Biochemist: The target is the PDZ domain of human signal-induced proliferation-associated 1-like protein 3: DMTLRRNGLGQLGFHVKYDGTVAEVEDYGFAWQAGLRQGSRLVEICKVAVVTLTHDQMIDLLRTSVTVKVVIIPPFE

The starting antibody Fv is: VH: QVQLQQSAAELARPGASVKMSCKASGYLFTMVAMHWVKQRPGQGLEWIGYIDPYTGKIEYNQNFKDKTTLTADKSSSTAYMQLNSLTSEDSAVYYCARDYFGRAFKYWGQGTLVTVSA VL: DIVLTQSPASLAVSLGQRATISCRASESINPGGGNFLNWFQQTPGQPPKLLIYGTSKLMSGVPARFSGSGSGTDFSLNIHPMEEDDTAMYFCQQLSGGRSTFGGGTKLEIK

A model of the two together, with the target as the first chain:
Amino acid sequence: DMTLRRNGLGQLGFHVKYDGTVAEVEDYGFAWQAGLRQGSRLVEICKVAVVTLTHDQMIDLLRTSVTVKVVIIPPFE
Amino acid sequence: QVQLQQSAAELARPGASVKMSCKASGYLFTMVAMHWVKQRPGQGLEWIGYIDPYTGKIEYNQNFKDKTTLTADKSSSTAYMQLNSLTSEDSAVYYCARDYFGRAFKYWGQGTLVTVSA
Amino acid sequence: DIVLTQSPASLAVSLGQRATISCRASESINPGGGNFLNWFQQTPGQPPKLLIYGTSKLMSGVPARFSGSGSGTDFSLNIHPMEEDDTAMYFCQQLSGGRSTFGGGTKLEIK
Repeated sequence: DMTLRRNGLGQLGFHVKYDGTVAEVEDYGFAWQAGLRQGSRLVEICKVAVVTLTHDQMIDLLRTSVTVKVVIIPPFE
Repeated sequence: QVQLQQSAAELARPGASVKMSCKASGYLFTMVAMHWVKQRPGQGLEWIGYIDPYTGKIEYNQNFKDKTTLTADKSSSTAYMQLNSLTSEDSAVYYCARDYFGRAFKYWGQGTLVTVSA
Repeated sequence: DIVLTQSPASLAVSLGQRATISCRASESINPGGGNFLNWFQQTPGQPPKLLIYGTSKLMSGVPARFSGSGSGTDFSLNIHPMEEDDTAMYFCQQLSGGRSTFGGGTKLEIK
């Protein structure tokens, strides 16, 4: 439910664990400004449910899409 | 937790090659570039280059372009650096360091000491 | 590549006093252009530890007595008050487009 942009170095401004949990968010980067916070859980990436993706497929989407649309569950749910 | 575990110290002769490793854990290895840094005893830090494990893109400091080869193995989450044609000038501690959103090197390995002696 | 010149090369400071380390860049460092100036502390036998990134942003767990400032080509690291644990080498670093350079280092010790 948010669209993430890449900075001038091609980076989305966050890192995830293998289970889709957001482990790090760059302070005041594009992801932070979009509302992404540490502890959020990605449930969709580019309209594909994360539970249907292999780790390699998840990385492919995060590394290659021009803009990345995600649906997340905020921390503490 | 992000951890970078480097291989053991190397003792080598002039003219030889050594290959050291940096095993990453605690994050998705192919999402983030890995950098390498040289530090001669009692000296400052010198950036060697980086590898992007996803694309295989490599950037070298010009001073190291003919000296070093950077590779990465996605299946083992390990980055490698090979030093060729060793001389006494190559005796140093070599660190791997992970990129932090293109702004800094937040995570460092413990270093691999290379000693080149006749 | 951007050359970083640190001064002084060596500095002795009495406990409780202020230590100031300078880093001058050969070209302007502007965060808006994707250039970042960082500070590291290193004790013997250990890898460098990131203290400050982006000129003045203090890393989590770094004591508030450390601060960074500067713009353009002139940057500084301040330590106040100086404590025994602050005896170390200090390096500035520039990072831009994945490429990096380091200053020559400053040895800081208790007077």

Structural biologist: All structures and binding effects here come from a prediction model, not from laboratory measurement.

Biochemist: Numbering each chain sequentially, the first mutant takes heavy-chain threonine 30 to arginine and light-chain glycine 32 to lysine. What happens?

Structural biologist: Thr30 hydrogen-bonds through its backbone to the target's Arg63, while Gly32 has no stable contact. The mutant is predicted to bind better and becomes the current lead. Arg30 keeps that bond, lies against the target's Ile59 and forms a salt bridge with Asp56. Lys32 makes no lasting contact, so arginine is the likelier contributor, though the two change together.

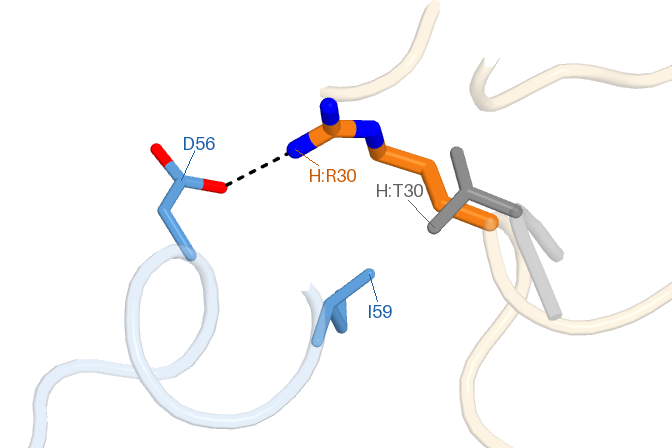
Heavy-chain threonine 30 to arginine near target Asp56 and Ile59, with the old side chain gray, the new one orange and target residues blue. Dashes in these pictures mark polar contacts in a single prediction; the description keeps to bonds found in a majority of the models.

Biochemist: What about heavy-chain arginine 30 to tyrosine?

Structural biologist: Arg30 touches the target's Asp56, Ile59 and Arg63. Tyrosine scores below the current lead. It keeps the Ile59 contact and the backbone bond, but a neutral ring cannot form the salt bridge, which probably explains the drop.

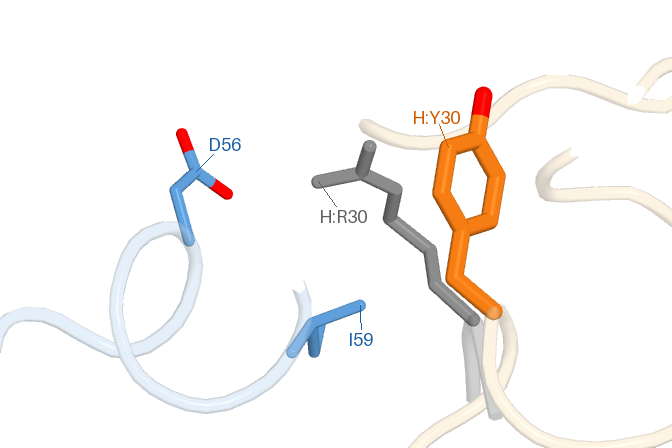
Heavy-chain arginine 30 to tyrosine, beside target Asp56 and Ile59.

Biochemist: And heavy-chain arginine 30 to tryptophan?

Structural biologist: Replacing the same partner of the target's Asp56 gives another predicted loss. Again only the salt bridge disappears, suggesting that a larger ring against Ile59 cannot make up for the charge.

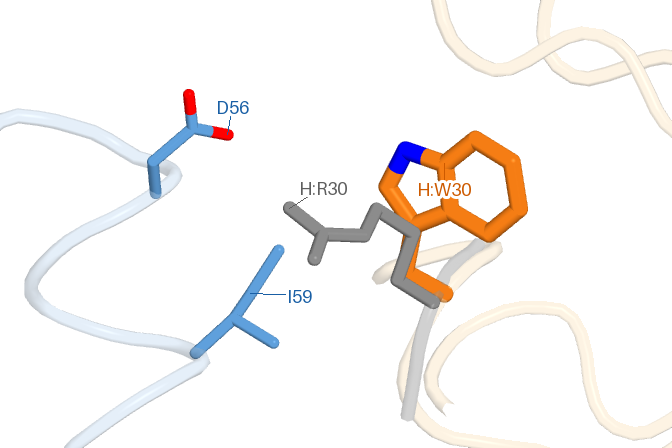
Heavy-chain arginine 30 to tryptophan, beside target Asp56 and Ile59.

Biochemist: Suppose heavy-chain arginine 30 goes to threonine, and methionine 31 to glutamate.

Structural biologist: Next to Arg30's salt bridge, Met31 rests against the target's Ile59, Leu62 and Arg63. This mutant comes out behind in the prediction. Thr30 only grazes the target. Glu31 keeps Ile59, meets His15 and hydrogen-bonds to Val16's backbone, but leaves Leu62 and Arg63. Both the missing bridge and a charge in a largely hydrophobic spot could be costly.

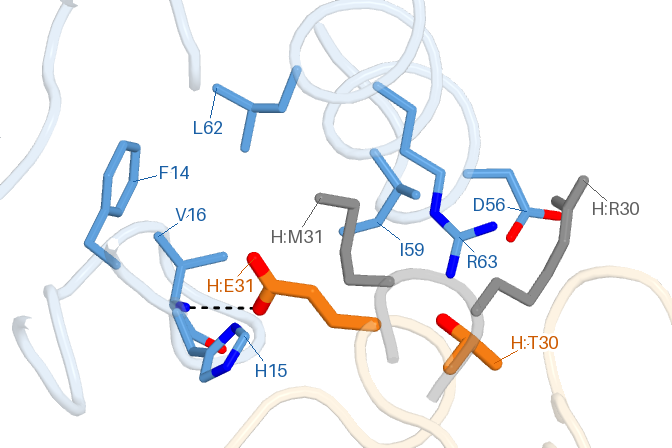
Heavy-chain arginine 30 to threonine and methionine 31 to glutamate, with target residues including His15, Asp56, Ile59 and Leu62.

Biochemist: How about heavy-chain leucine 28 to tyrosine with phenylalanine 29 to leucine?

Structural biologist: Leu28 nestles among the target's Val16, Lys17, Tyr18 and Ile59, and Phe29 brushes Tyr18. The predicted loss is large. Tyr28 meets His55 instead, Leu29 has no stable contact, and heavy-chain Arg30 and Met31 lose contacts too. Tyrosine may be too bulky here, or replacing Phe29 may reshape the loop.

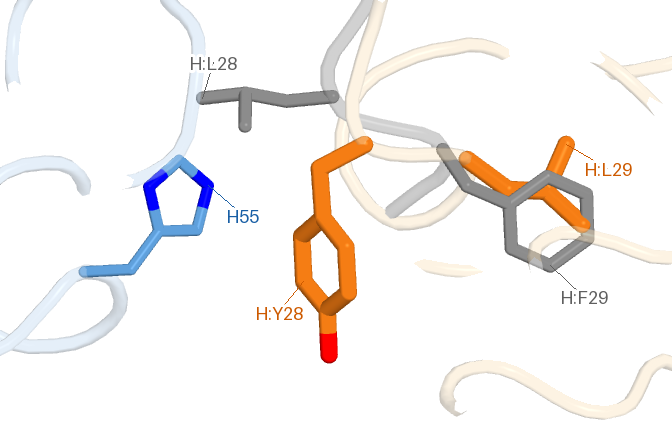
Heavy-chain leucine 28 to tyrosine and phenylalanine 29 to leucine near target His55, with the old binder overlaid on the new pose.

Biochemist: What do heavy-chain phenylalanine 101 to tyrosine and arginine 103 to tyrosine do?

Structural biologist: Phe101 covers the target's Gly13 to His15 and Glu24 to Glu26, and Arg103 forms a salt bridge with Glu26. The prediction is about level, so the current lead stays. Tyr101 keeps the ring's contacts, reaches Gln11 and hydrogen-bonds to Glu24. Tyr103 touches Leu9 and exchanges the bridge for a hydrogen bond. Gains and losses may cancel.

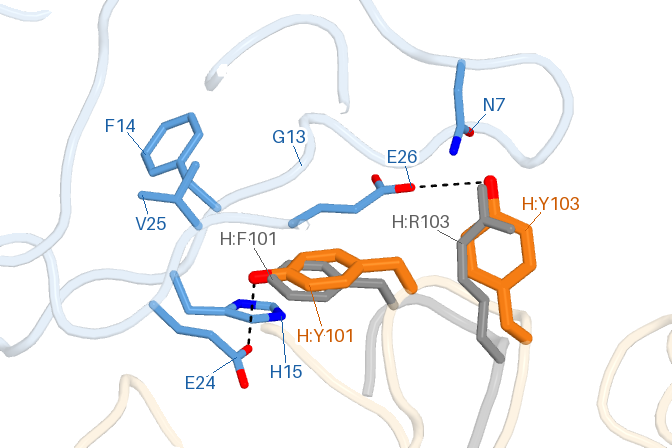
Heavy-chain phenylalanine 101 and arginine 103, each to tyrosine, with target residues including Phe14, His15, Glu24 and Glu26.

Biochemist: And heavy-chain phenylalanine 101 to lysine with glycine 102 to isoleucine?

Structural biologist: Beside Phe101's broad patch, Gly102 skims the target's Leu9 and Gln11. The pair is predicted to bind worse. Lys101 abandons the patch for a salt bridge with Asp27, while Ile102 meets Gln11 and Gly13. These additions apparently cannot replace a well-seated ring.

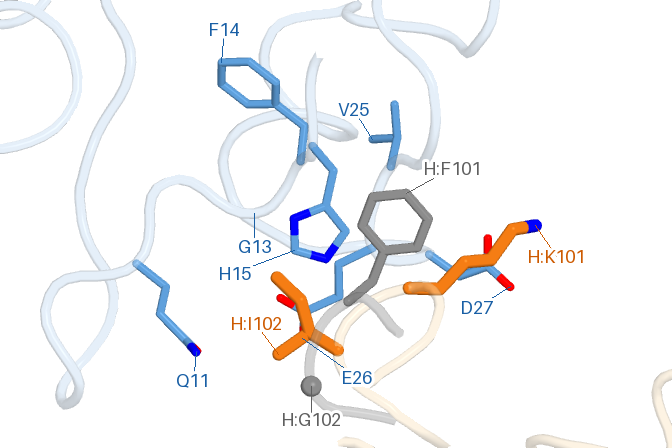
Heavy-chain phenylalanine 101 to lysine and glycine 102 to isoleucine near target Gln11, His15 and Asp27, with the old binder overlaid on the new pose.

Biochemist: What if heavy-chain arginine 30 goes to threonine, and methionine 34 to leucine?

Structural biologist: Arg30 engages the target's Asp56, Ile59 and Arg63, whereas Met34 has no lasting contact. The mutant scores below the current lead. Thr30 retains only the backbone bond, and Leu34 stays off the target. This fits the other replacements of Arg30, although an indirect effect of Leu34 remains possible.

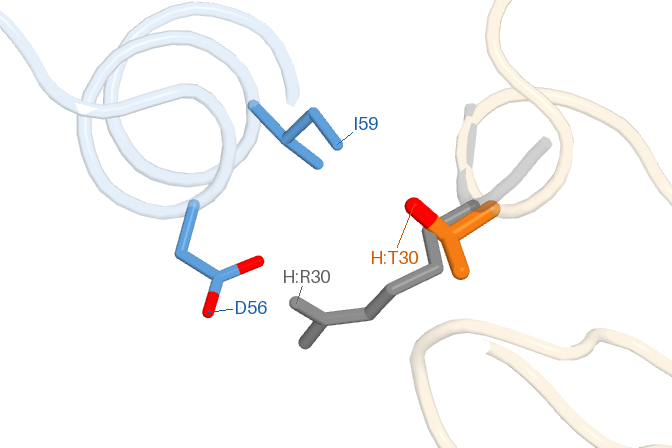
Heavy-chain arginine 30 to threonine, beside target Asp56 and Ile59.

Biochemist: How does heavy-chain leucine 28 to isoleucine fare?

Structural biologist: Leu28 sits against the target's Val16, Lys17, Tyr18 and Ile59. Isoleucine comes out ahead in the prediction and joins the current lead. It touches the same residues, while light-chain Phe36 gains contact with the target's Leu9. Branching nearer the backbone may improve the fit, but the contacts don't clearly explain it.

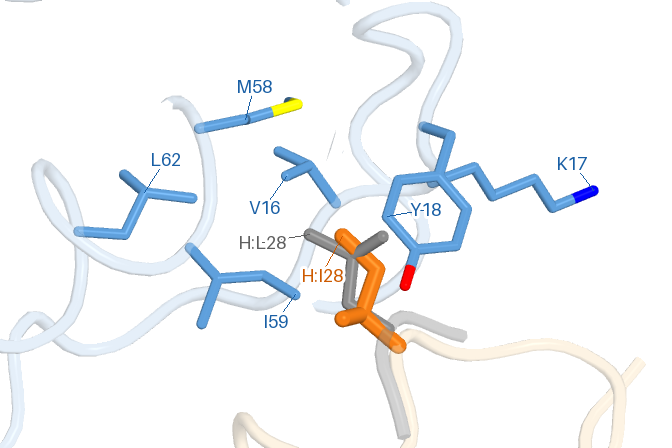
Heavy-chain leucine 28 to isoleucine, with target residues including Val16, Lys17, Tyr18 and Ile59.

Biochemist: What about heavy-chain arginine 98 to tyrosine with arginine 103 to lysine?

Structural biologist: These arginines form salt bridges with the target's Glu24 and Glu26, respectively. The result is a predicted loss. Lys103 preserves its bridge, but Tyr98 only brushes His15 and Glu24. Removing the charge beside Glu24 is the likelier cause, though contacts also shift elsewhere, with heavy-chain Met31 leaving the target's Ile59.

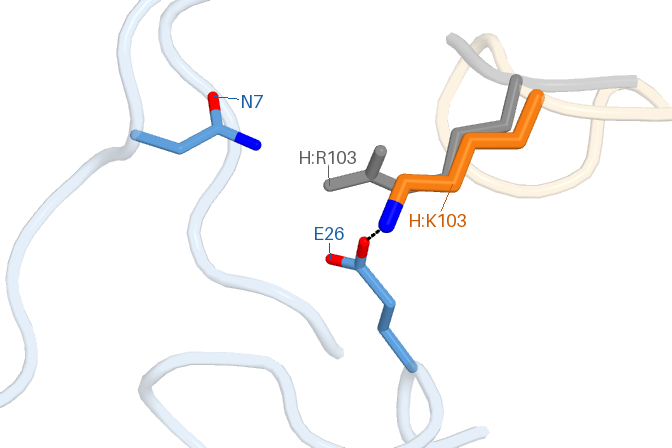
Heavy-chain arginine 103 to lysine, beside target Asn7 and Glu26.

Biochemist: And light-chain glycine 34 to tyrosine with glycine 97 to proline?

Structural biologist: Gly34 grazes the target's Leu9, and Gly97 has no stable contact. This mutant scores above the current lead and replaces it. Tyr34 lies against the target's Gly8 and Leu9 and hydrogen-bonds to Gly8's backbone. Pro97 lightly touches Leu9, which light-chain Phe36 now leaves. Tyrosine plausibly covers a loop that glycine can hardly reach, and proline may stiffen its own loop, but neither is tested alone.

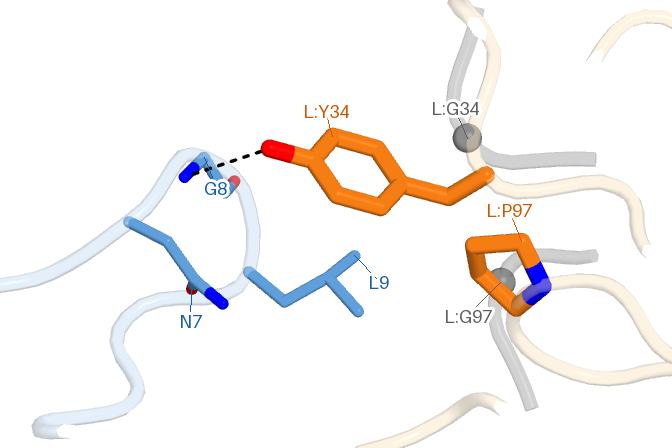
Light-chain glycine 34 to tyrosine and glycine 97 to proline, beside target Asn7, Gly8 and Leu9.

Biochemist: What comes of heavy-chain glycine 102 to serine with light-chain tyrosine 53 to methionine?

Structural biologist: Gly102 skims the target's Leu9 and Gln11, and Tyr53, in the framework, brushes Asp27. It is a predicted gain, and both substitutions enter the current lead. Ser102 hydrogen-bonds to Gln11, while Met53 makes no lasting contact. Light-chain Lys57 now forms a salt bridge with the target's Asp27, and heavy-chain Tyr100 meets Glu24. Serine's small polar group may suit Gln11, and removing Tyr53 may make room for Lys57.

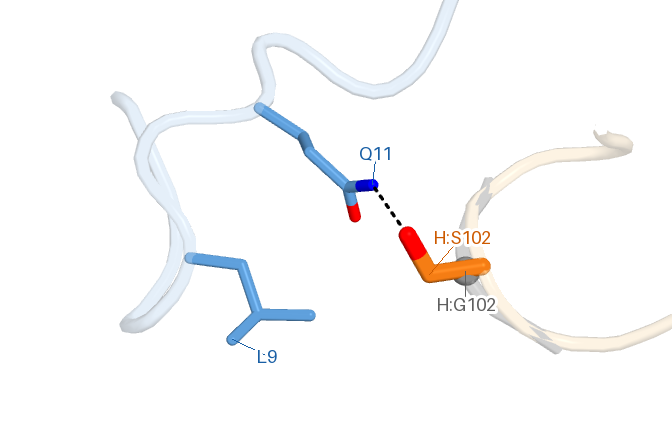
Heavy-chain glycine 102 to serine, beside target Leu9 and Gln11.

Biochemist: How about heavy-chain tyrosine 54 to aspartate?

Structural biologist: Tyr54 lies along the target's helix at Ile59, Arg63 and Thr64, and hydrogen-bonds to Asp60. Aspartate is predicted to bind far worse. It forms a salt bridge with Arg63 but loses the other partners. The ring's coverage seems worth more than that bridge, and nearby Asp60 may repel the added charge.

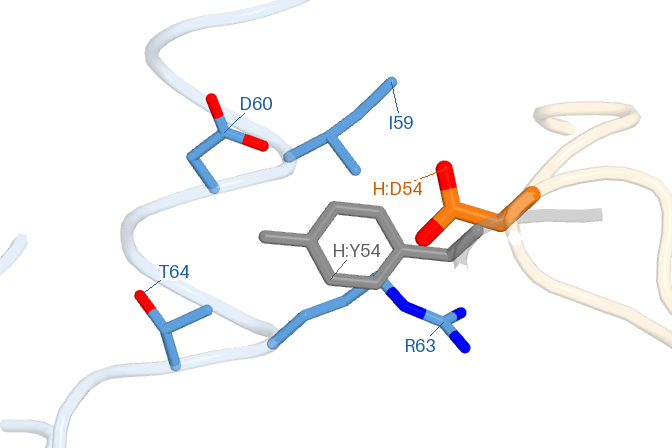
Heavy-chain tyrosine 54 to aspartate, beside target Ile59, Asp60, Arg63 and Thr64.

Biochemist: And heavy-chain aspartate 52 to lysine with tyrosine 54 to threonine?

Structural biologist: Asp52 forms a salt bridge with the target's Arg63, on the helix that Tyr54 covers. The mutant falls far behind in the prediction. Neither new residue holds a contact, and heavy-chain Arg30 and Met31 lose part of their grip on the helix. Lysine probably repels Arg63, while threonine looks too short to replace the ring.

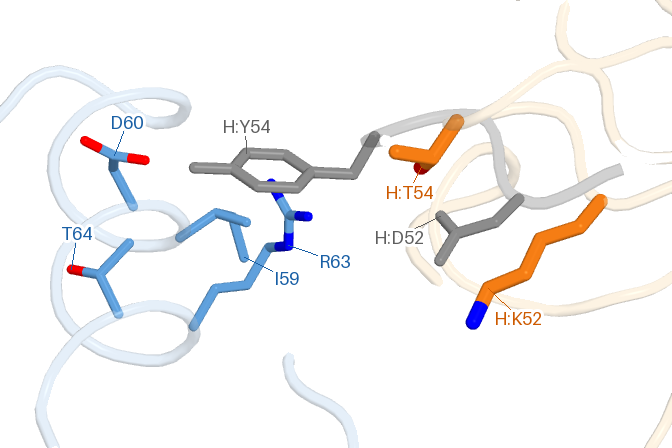
Heavy-chain aspartate 52 to lysine and tyrosine 54 to threonine, beside target Ile59, Asp60, Arg63 and Thr64.

Biochemist: Suppose heavy-chain arginine 30 goes to glutamine, and phenylalanine 101 to valine.

Structural biologist: Arg30 pairs with the target's Asp56, and Phe101 spans the strands around His15 and Val25. This scores far below the current lead. Gln30 keeps the Ile59 contact and the backbone bond but loses the bridge. Val101 reaches only Glu24 and Glu26. Lost charge and lost ring surface probably both contribute.

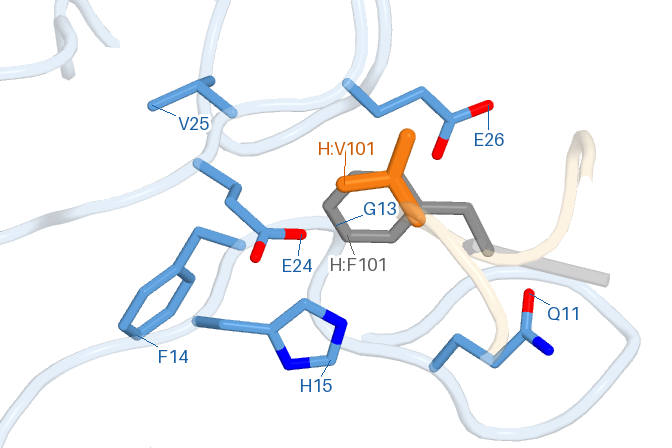
Heavy-chain phenylalanine 101 to valine, with target residues including Phe14, His15, Glu24 and Glu26.

Biochemist: What about heavy-chain methionine 31 to valine with phenylalanine 101 to tyrosine?

Structural biologist: Met31 touches the target's Ile59, Leu62 and Arg63, and Phe101 occupies its patch on the strands. A large loss is predicted. Val31 reaches only Ile59, and heavy-chain Arg30 and Asp52 lose their bonds to Arg63. Tyr101 keeps most of the patch and hydrogen-bonds to Glu24. Since Tyr101 appears in the earlier level result, the shorter valine is the stronger suspect, though neither is isolated.

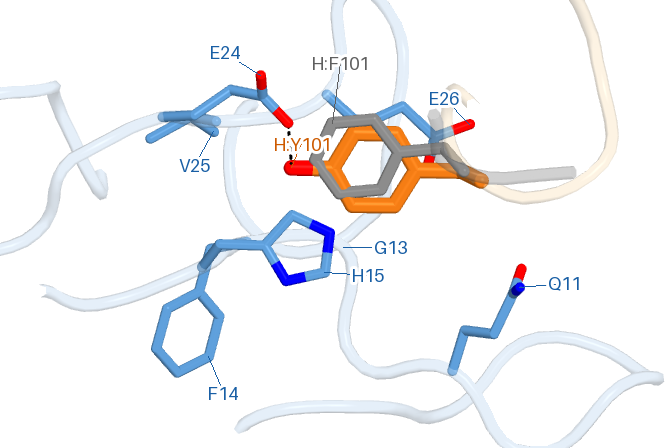
Heavy-chain methionine 31 to valine and phenylalanine 101 to tyrosine, shown at position 101 with target residues including His15, Glu24 and Glu26.

Biochemist: Which design is best overall?

Structural biologist: The current lead, with heavy-chain Ile28, Arg30 and Ser102, and light-chain Lys32, Tyr34, Met53 and Pro97. It is predicted to bind far better than the start, with a confidently modelled interface: VH: QVQLQQSAAELARPGASVKMSCKASGYIFRMVAMHWVKQRPGQGLEWIGYIDPYTGKIEYNQNFKDKTTLTADKSSSTAYMQLNSLTSEDSAVYYCARDYFSRAFKYWGQGTLVTVSA VL: DIVLTQSPASLAVSLGQRATISCRASESINPKGYNFLNWFQQTPGQPPKLLIMGTSKLMSGVPARFSGSGSGTDFSLNIHPMEEDDTAMYFCQQLSPGRSTFGGGTKLEIK

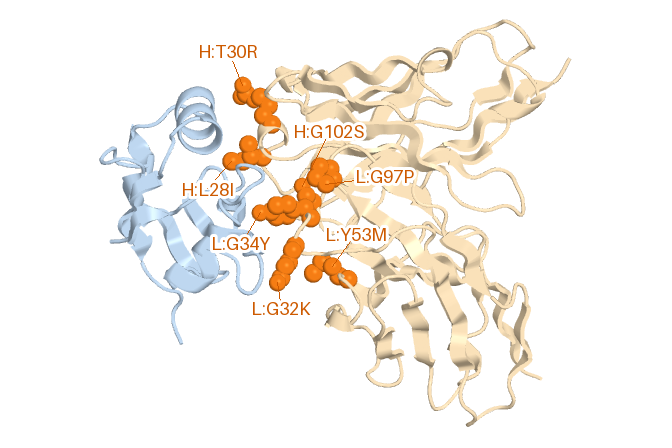
The final complex, with the target pale blue, the binder pale orange and side chains that differ from the start as orange spheres.

Biochemist: So what does this target want from a binder?

Structural biologist: Along the target's helix, the predictions favor heavy-chain Arg30 opposite Asp56, a long hydrophobic Met31 against Ile59 and Leu62, acidic Asp52 facing Arg63, and the ring of Tyr54. Against the target's Val16 to Tyr18, they prefer isoleucine at heavy-chain position 28.

On the strands, they favor an aromatic ring at heavy-chain position 101, with positive charges nearby: heavy-chain Arg98 for the target's Glu24 and light-chain Lys57 for Asp27. Heavy-chain Arg103 pairs with Glu26 but may be more replaceable. Around the target's Gly8 to Gln11, they favor light-chain Tyr34 and Pro97 and a small polar heavy-chain Ser102. The evidence is clearest for heavy-chain positions 28, 30 and 54, where single substitutions are compared.

In the heavy chain, the predictions argue against removing the charge at 30 or 98, reversing it at 52, putting tyrosine at 28, shortening or charging 31, and giving up the ring at 54 or 101, even for a new salt bridge.